An aspartate on a strand of GrlR, a bacterial negative regulator of type III secretion, lay at one end of the site, where arginines from the starting antibody Fv converged on it. Every structure and outcome here came from computation, and none was measured.

Target sequence: MLKGIYHVHFAANNNNFGEGLVVVDEGHVNGGDYGYLYQGRFDYYGNDIKATIEVKHYNGPPNSVIGPLKEFTLNLSGETTGDRFEIAGGIMNIPNMSIKISGKKVADLFE

Starting Fv: VH: EVQLQQSGPELVKPGASVKISCKASGYTFTKHNMNWVKQSHGKNLEWIGLINPNNGETRYNQKFKGKATLTVDKSSRTAYMELLSLTSEDSAVYYCARRIPYLLVLEVWGAGTTVTVSS VL: DIQMTQTTSSLSASLGDRVTISCRASQDITNQLHWYQQKPDGTVNLLIFYATFLHSGVPSRFSGSGSGTDYSLTISNLEQEDIATYFCQQHYDDPYTFGGGTKLEIK

Structure prediction before any mutation:
Amino acid sequence: MLKGIYHVHFAANNNNFGEGLVVVDEGHVNGGDYGYLYQGRFDYYGNDIKATIEVKHYNGPPNSVIGPLKEFTLNLSGETTGDRFEIAGGIMNIPNMSIKISGKKVADLFE
Amino acid sequence: EVQLQQSGPELVKPGASVKISCKASGYTFTKHNMNWVKQSHGKNLEWIGLINPNNGETRYNQKFKGKATLTVDKSSRTAYMELLSLTSEDSAVYYCARRIPYLLVLEVWGAGTTVTVSS
Amino acid sequence: DIQMTQTTSSLSASLGDRVTISCRASQDITNQLHWYQQKPDGTVNLLIFYATFLHSGVPSRFSGSGSGTDYSLTISNLEQEDIATYFCQQHYDDPYTFGGGTKLEIK
């Protein structure tokens, strides 16, 4: 299971990209970037994961990789290997758009 | 270069079993699940299951539980599928296939192994 | 099990044409859908993954679209090498089922 603080890079199929940080602990995902919060969960399935991530605007102009949306949900799947993960999939109710996200652990959780 | 080399064609009698192989090269064998796919009559593709080469854990399409058994030999970087109690319905081409690293999609396919069950 | 339906089993088109091959899932699969090309010699190539991403080395005349239950593969400017059977596959939930295939022939 993934646990720690992860630097994430994400790209949509329209060649837009972004990055942020997420905290992953016990299947829960919480993080964000300059303009958006990311909240959701990873569900584990052997070496595979499914991710459901709600993305909500909180700051600045609403500029996401998929356009000027204030709120949307990502439904993603992929794998973990060591301190890394890669997931991809669609955006709920948005046709013709997929997103890929790669993550790399950059810190353990503070205790 | 990533390659999956499958064993040659098999002609077998009804009721027998057969074991086919898939030898991997050009990547770290234990880091990627190996999948198996059946193709009947040159058309219908069916996912049989997968095996984690690192620990031997398997997942099967329920349709193939009891029919197919997946194993690996880490030292030879070879995945195996054994088919039991063969009938004419088992006559098909069987593919092994490896995922894109860290994603669930099948990137590299073997050339297939034809199994013919004589009636 | 999630059923994947390719209603067109064969398709005939001319060089230079644009064709669209459809795939329908029995439930929302959230872009967990891939397209494969099987050449006449049996060789299987990945074309499109997660509905819209073009696999490395695949010509840009191939594209994927769709969401929810409805997905499409589009081939623009058909070439002789595109003679093949095209399969979709869902990876949303096991068993990871395939469509029945669409055989493309060039007139």

That aspartate was Asp48. Heavy-chain residues are marked HC and light-chain residues LC, while unmarked residues belong to GrlR. Numbering is sequential along each chain. Each candidate was made from, and compared with, the best design so far, called the template.

## Candidate 1

HC R59K/LC Y50S ranked far worse. HC Arg59 in CDR-H2 had rested against Tyr45 and formed a salt bridge with Asp48. LC Tyr50 in CDR-L2 had lain against Ala88 and hydrogen-bonded to Ser77 and Ser98. No reliable pose emerged, and the effects of the swaps could not be separated.

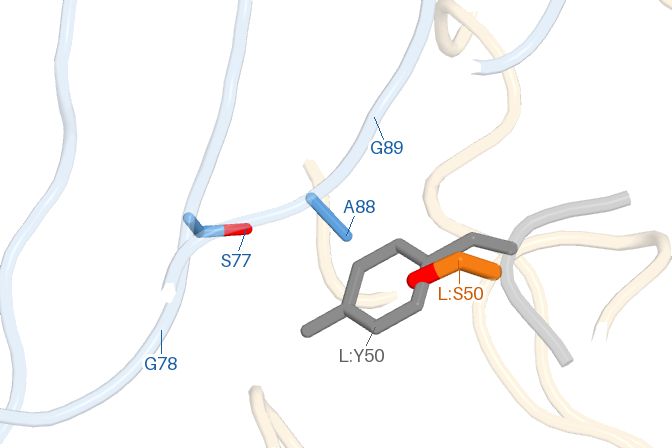
LC Y50S near Ser77, Gly78, Ala88 and Gly89, with the old side chain gray, the new one orange and target residues blue. These views use one predicted model apiece and draw its polar contacts as dashes; some don't hold up in repeat predictions, and the text doesn't count them.

## Candidate 2

With HC R99N, the design ranked far worse. HC Arg99 in CDR-H3 had formed salt bridges with Asp48 and Glu79, and the variant could not be placed with confidence. Asparagine is short and neutral, so it probably lacked the reach and charge to serve these carboxylates.

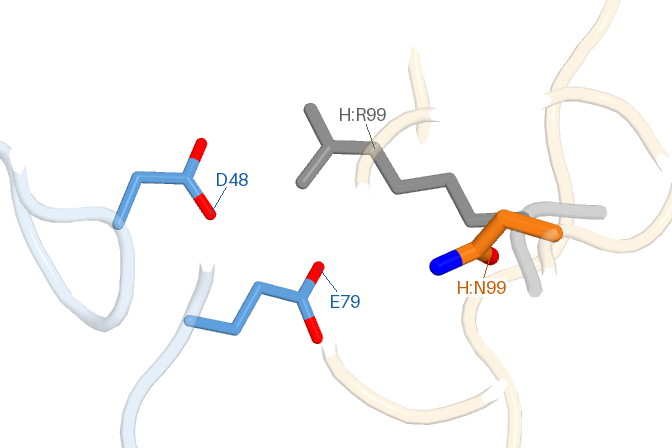
HC R99N with Asp48 and Glu79.

## Candidate 3

HC L104F also ranked far worse. The CDR-H3 leucine had nestled against Asp48 and Gly78, whereas phenylalanine left the pose uncertain. A rigid ring may have been too bulky so close to the target's backbone.

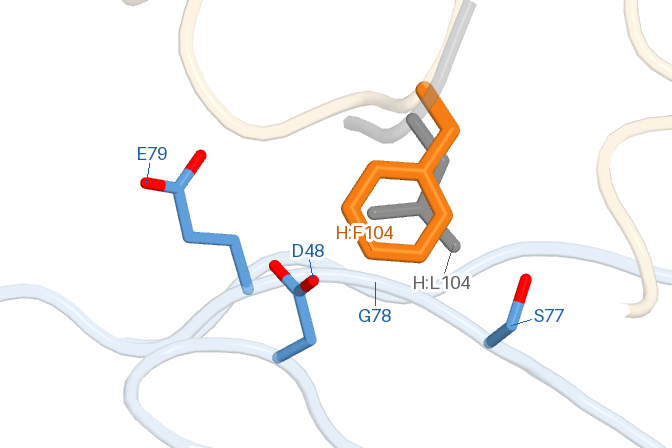
HC L104F beside Asp48, Ser77, Gly78 and Glu79.

## Candidate 4

The pair LC N31F/F53L ranked far worse. LC Asn31 in CDR-L1 had lain over Gly89 and Gly90, hydrogen-bonding to Ser98 and the Met97 backbone. LC Phe53 in CDR-L2 had covered Asn13, Ser98, Ile99 and Lys100. Losing the amide, the broad ring or both could explain why no convincing complex formed.

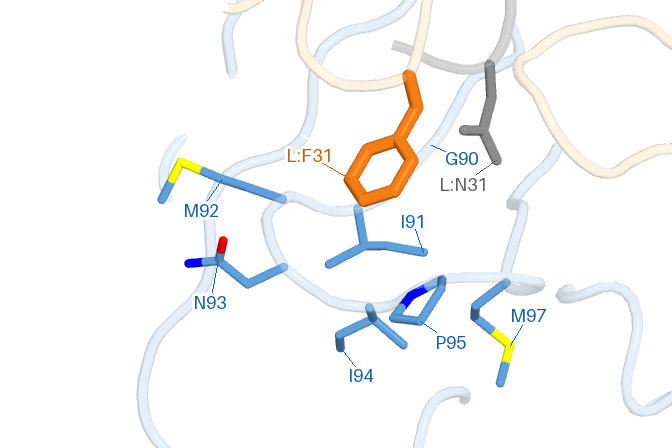
LC N31F beside the target stretch from Gly90 to Pro95, and Met97.

## Candidate 5

On its own, LC Y50W ranked far worse and gave no dependable pose. Tryptophan remains aromatic but is larger and has no hydroxyl. The space by Ser77 and Ala88 seemed to suit tyrosine's particular shape and hydrogen bonding.

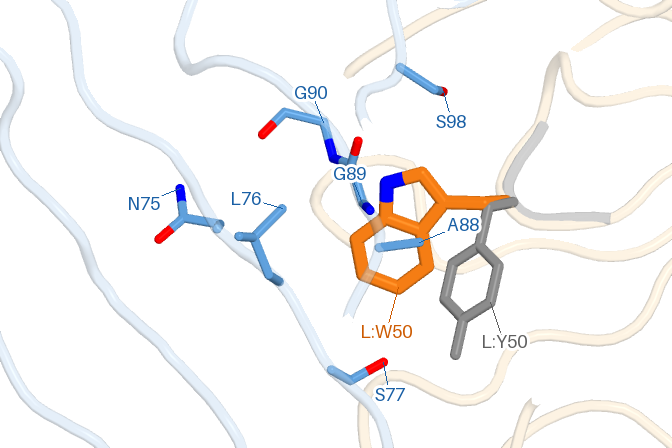
LC Y50W laid onto the earlier design's pose, near Ser77, Ala88 and Ser98.

## Candidate 6

HC Y102G ranked better and became the template. The CDR-H3 tyrosine had leaned on Thr81 and Glu86 while its backbone hydrogen-bonded to Glu79. Glycine gave up the side-chain contacts but kept the backbone bonds. The ring was evidently dispensable, and added flexibility may have helped the loop settle against the strand.

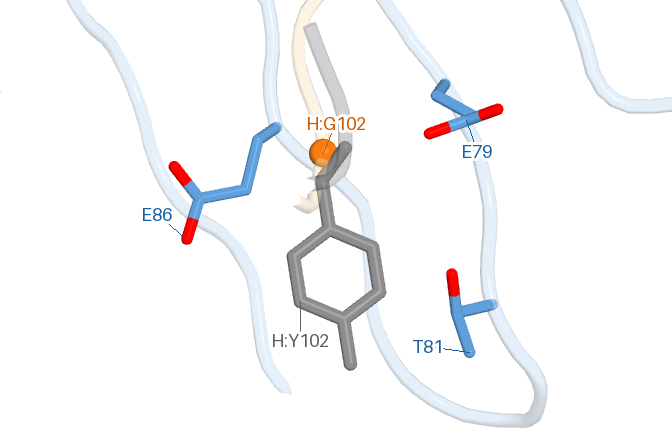
HC Y102G with Glu79, Thr81 and Glu86.

## Candidate 7

LC N31V/Y92D ranked far worse, with no trustworthy pose. Valine could not reproduce the side-chain hydrogen bonds of LC Asn31 to Met97 and Ser98. LC Tyr92 in CDR-L3 had bonded to Lys50 through its backbone, which aspartate could in principle retain. That made the lost amide a plausible cause, though it was not tested alone.

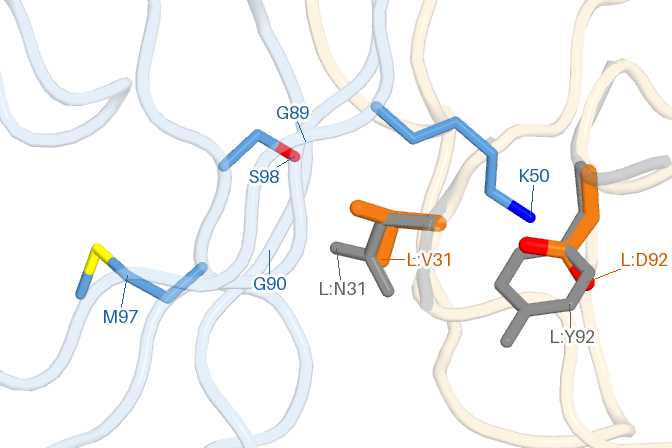
LC N31V/Y92D with Lys50, Gly89, Gly90, Met97 and Ser98.

## Candidate 8

Together, HC N33L/LC H91S ranked better, and both were carried forward. In CDR-H1, HC Asn33 had only grazed Glu79, and leucine brushed Asn47 and Asp48 as well. In CDR-L3, LC position 91 stayed in faint contact with Ser77.

Nearby, LC Tyr96 gained a hydrogen bond to Asp48, and HC Leu104 settled against Ser77. HC Gly102 lost part of its bonding to Glu79, and LC Tyr50 lost its bond to the Ser77 backbone. The benefit may have come from this rearrangement, but neither swap could be credited alone.

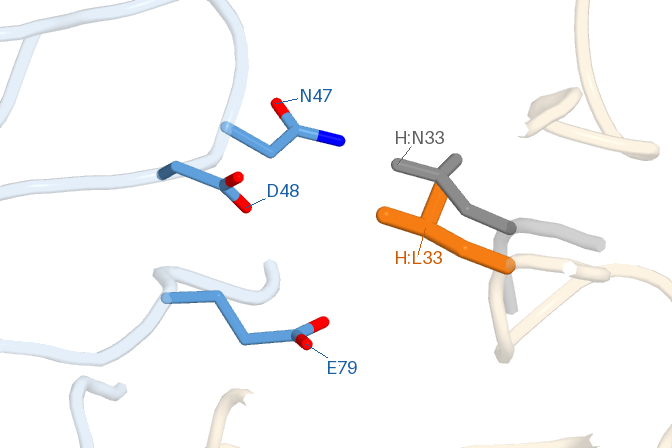
HC N33L near Asn47, Asp48 and Glu79.

## Candidate 9

HC P101K ranked better and joined the template. Proline and lysine alike made only marginal contact with Glu86, so the contacts did not explain the gain. A freer CDR-H3 backbone, or positive charge near an acidic surface, might have contributed.

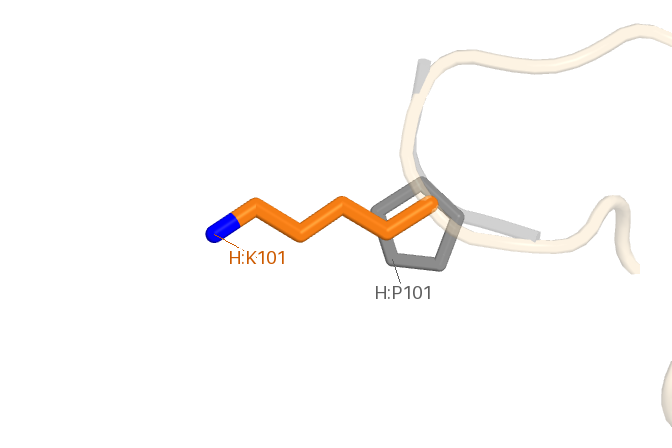
HC P101K, with no target residue close enough to be drawn.

## Candidate 10

The swap HC L104Y ranked far worse. Leucine had sat against Asp48 and Gly78, but tyrosine found no lasting contact with the target. As with phenylalanine, the ring appeared too large for this spot.

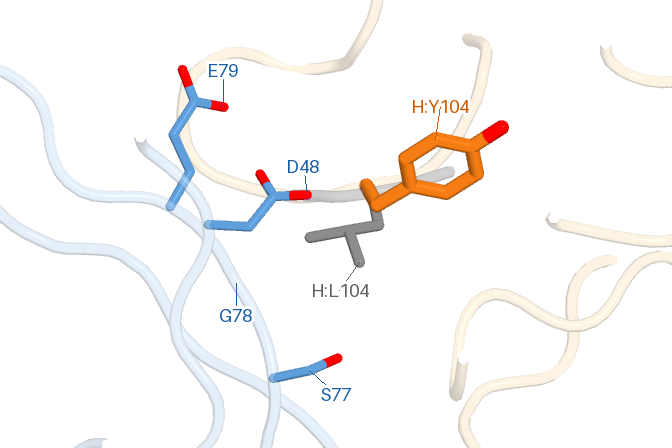
HC L104Y beside Asp48, Ser77, Gly78 and Glu79.

## Candidate 11

HC R99H ranked far worse. The arginine's salt bridges to Asp48 and Glu79 gave way to an uncertain pose. Histidine is shorter and mostly uncharged at neutral pH, so it probably shared asparagine's shortcomings.

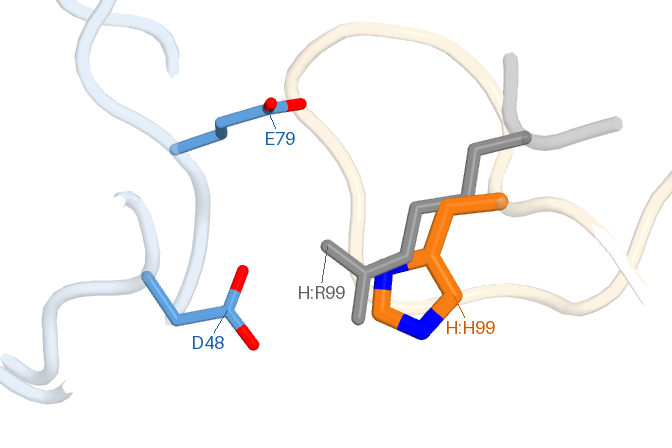
HC R99H with Asp48 and Glu79.

## Candidate 12

Combining LC Y50G/D93H gave a design that ranked far worse and could not be docked reliably. Glycine removed the ring that had met Ser77 and Ala88, while histidine removed the CDR-L3 charge that had paired with Lys50. Earlier results cast suspicion on the tyrosine swap, without isolating it here.

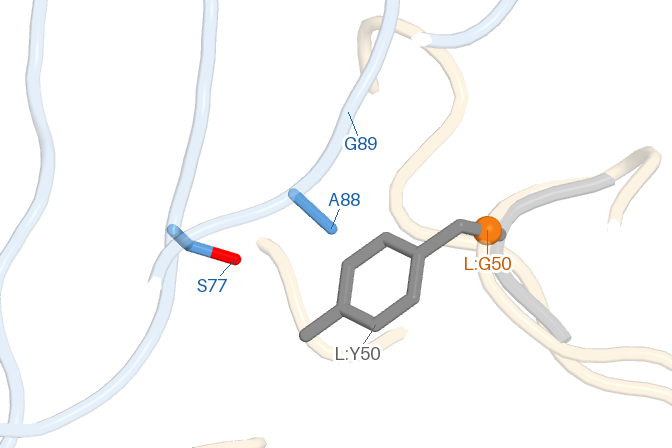
LC Y50G near Ser77, Ala88 and Gly89.

## Candidate 13

LC Q32L/Y96N ranked far worse. LC Gln32 in CDR-L1 had hydrogen-bonded to Ser77 and the Asn75 backbone, whereas leucine merely rested on Ser77. In CDR-L3, the shorter asparagine lost the bond that LC Tyr96 had made to Asp48.

Elsewhere, LC Tyr50 regained its bond to the Ser77 backbone and LC Tyr92 leaned on Lys50, while LC Phe53 slipped off Ala12. The polar bonds lost at the swapped positions probably outweighed the gains.

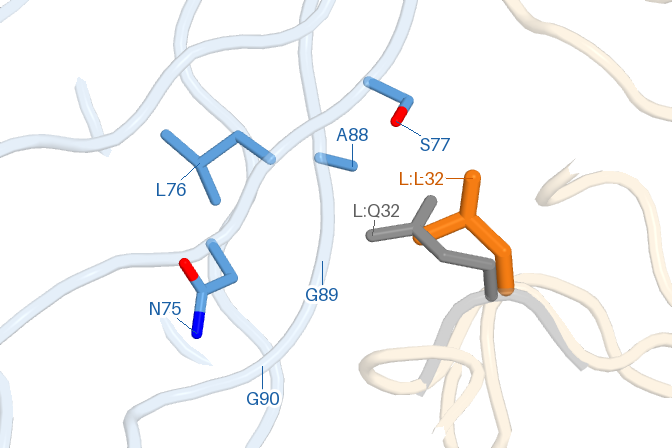
LC Q32L near Asn75, Leu76, Ser77 and Ala88.

## Candidate 14

LC Y92H ranked about level with the template and was not kept. Histidine preserved the hydrogen bond to Lys50, as might be expected for a bond made by the binder's backbone.

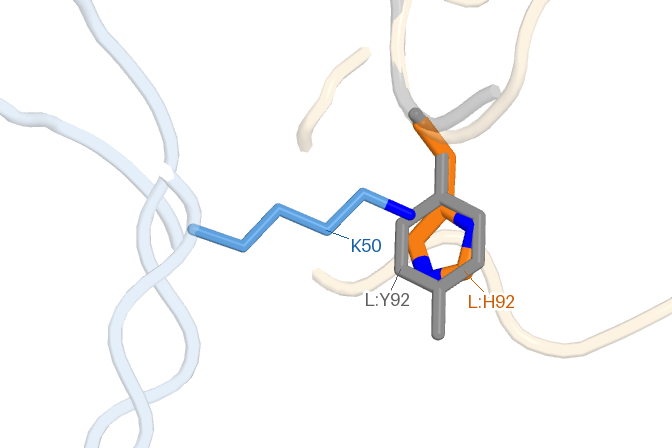
LC Y92H with Lys50.

## Candidate 15

HC L33M/LC D93A ranked better and became the new template. Methionine still skimmed Asn47 and Glu79 but no longer Asp48. Alanine gave up the salt bridge from LC Asp93 to Lys50 and made no steady contact. That bridge was therefore dispensable in this combination, although the contacts did not account for the improvement.

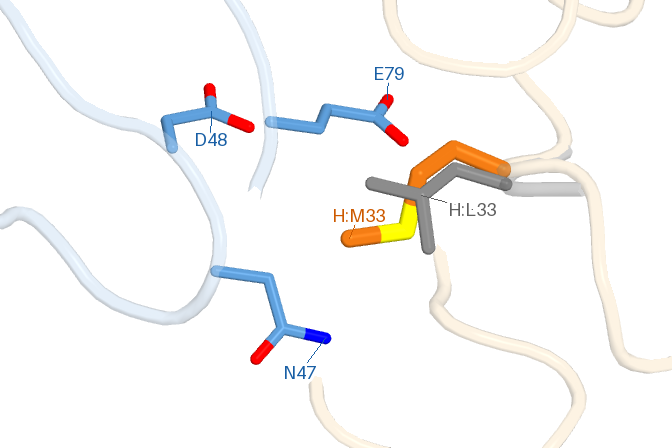
HC L33M near Asn47, Asp48 and Glu79.

## Candidate 16

HC R99K/L103Y ranked far worse. Lysine kept the salt bridges to Asp48 and Glu79 but lost arginine's close packing against Glu79. In CDR-H3, tyrosine retained the leucine's contacts with Glu86, Ile87 and Ala88, and added a hydrogen bond to Glu86 and contact with Lys100.

Further away, HC Arg59 and LC Asp94 both lost hold of Tyr45. Either swap may have shifted the Fv enough to loosen that edge, despite the local gains.

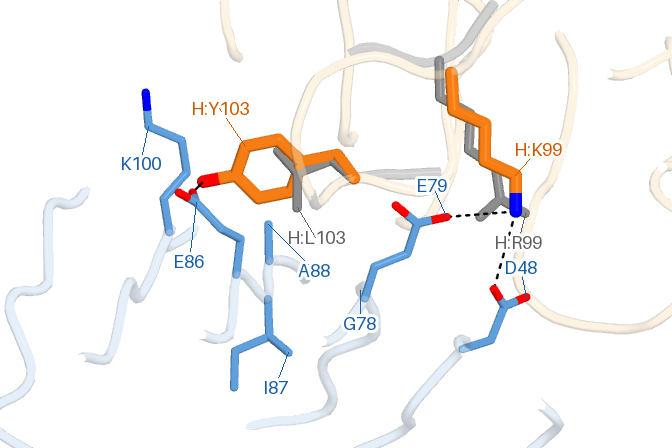
HC R99K/L103Y with Asp48, Glu79, Glu86, Ile87, Ala88 and Lys100.

## Candidate 17

HC R59Y/LC Y50D ranked far worse and yielded no credible pose. Tyrosine could not replace the charge that HC Arg59 had offered Asp48, and aspartate lacked the ring that LC Tyr50 had laid against Ala88. HC Arg59 was only ever swapped alongside LC Tyr50, so its own importance remained unresolved.

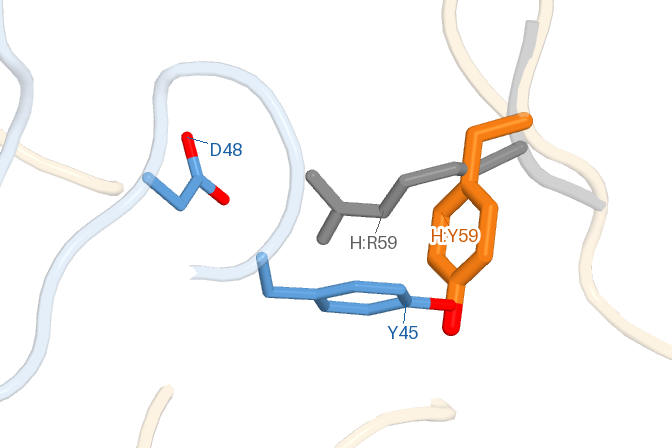
HC R59Y laid onto the earlier design's pose, with Tyr45 and Asp48.

## What the predictions favored

The best design was candidate 15, which carried HC N33M/P101K/Y102G and LC H91S/D93A. It ranked far better than the start, and its interface was predicted with confidence.

Final Fv: VH: EVQLQQSGPELVKPGASVKISCKASGYTFTKHMMNWVKQSHGKNLEWIGLINPNNGETRYNQKFKGKATLTVDKSSRTAYMELLSLTSEDSAVYYCARRIKGLLVLEVWGAGTTVTVSS VL: DIQMTQTTSSLSASLGDRVTISCRASQDITNQLHWYQQKPDGTVNLLIFYATFLHSGVPSRFSGSGSGTDYSLTISNLEQEDIATYFCQQSYADPYTFGGGTKLEIK

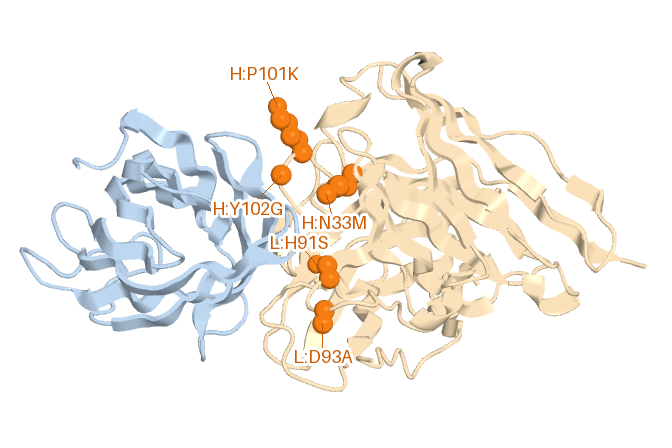
The final complex, with the target pale blue, the binder pale orange and side chains that differ from the start as orange spheres.

At Asp48 and Glu79, the predictions favored a long, positive side chain, with HC Arg99 reaching both and HC Arg59 and LC Tyr96 also engaging Asp48. Beside Gly78, they preferred leucine at HC 104 to an aromatic ring. Around Ser77 and Ala88, they preferred LC Tyr50 to every replacement tried.

The modelled interface also used the amides of LC Asn31 and LC Gln32 for hydrogen bonds, and LC Phe53 and HC Leu103 for packing. These were only changed in pairs, so the case for each was weaker.

The gains came where side chains touched the target lightly or proved dispensable, including glycine at HC 102, whose backbone still bonded to Glu79. The predictions argued against short, neutral residues at HC 99, rings at HC 104 and replacing LC Tyr50, and more tentatively against trading the CDR-L1 amides for hydrophobic side chains.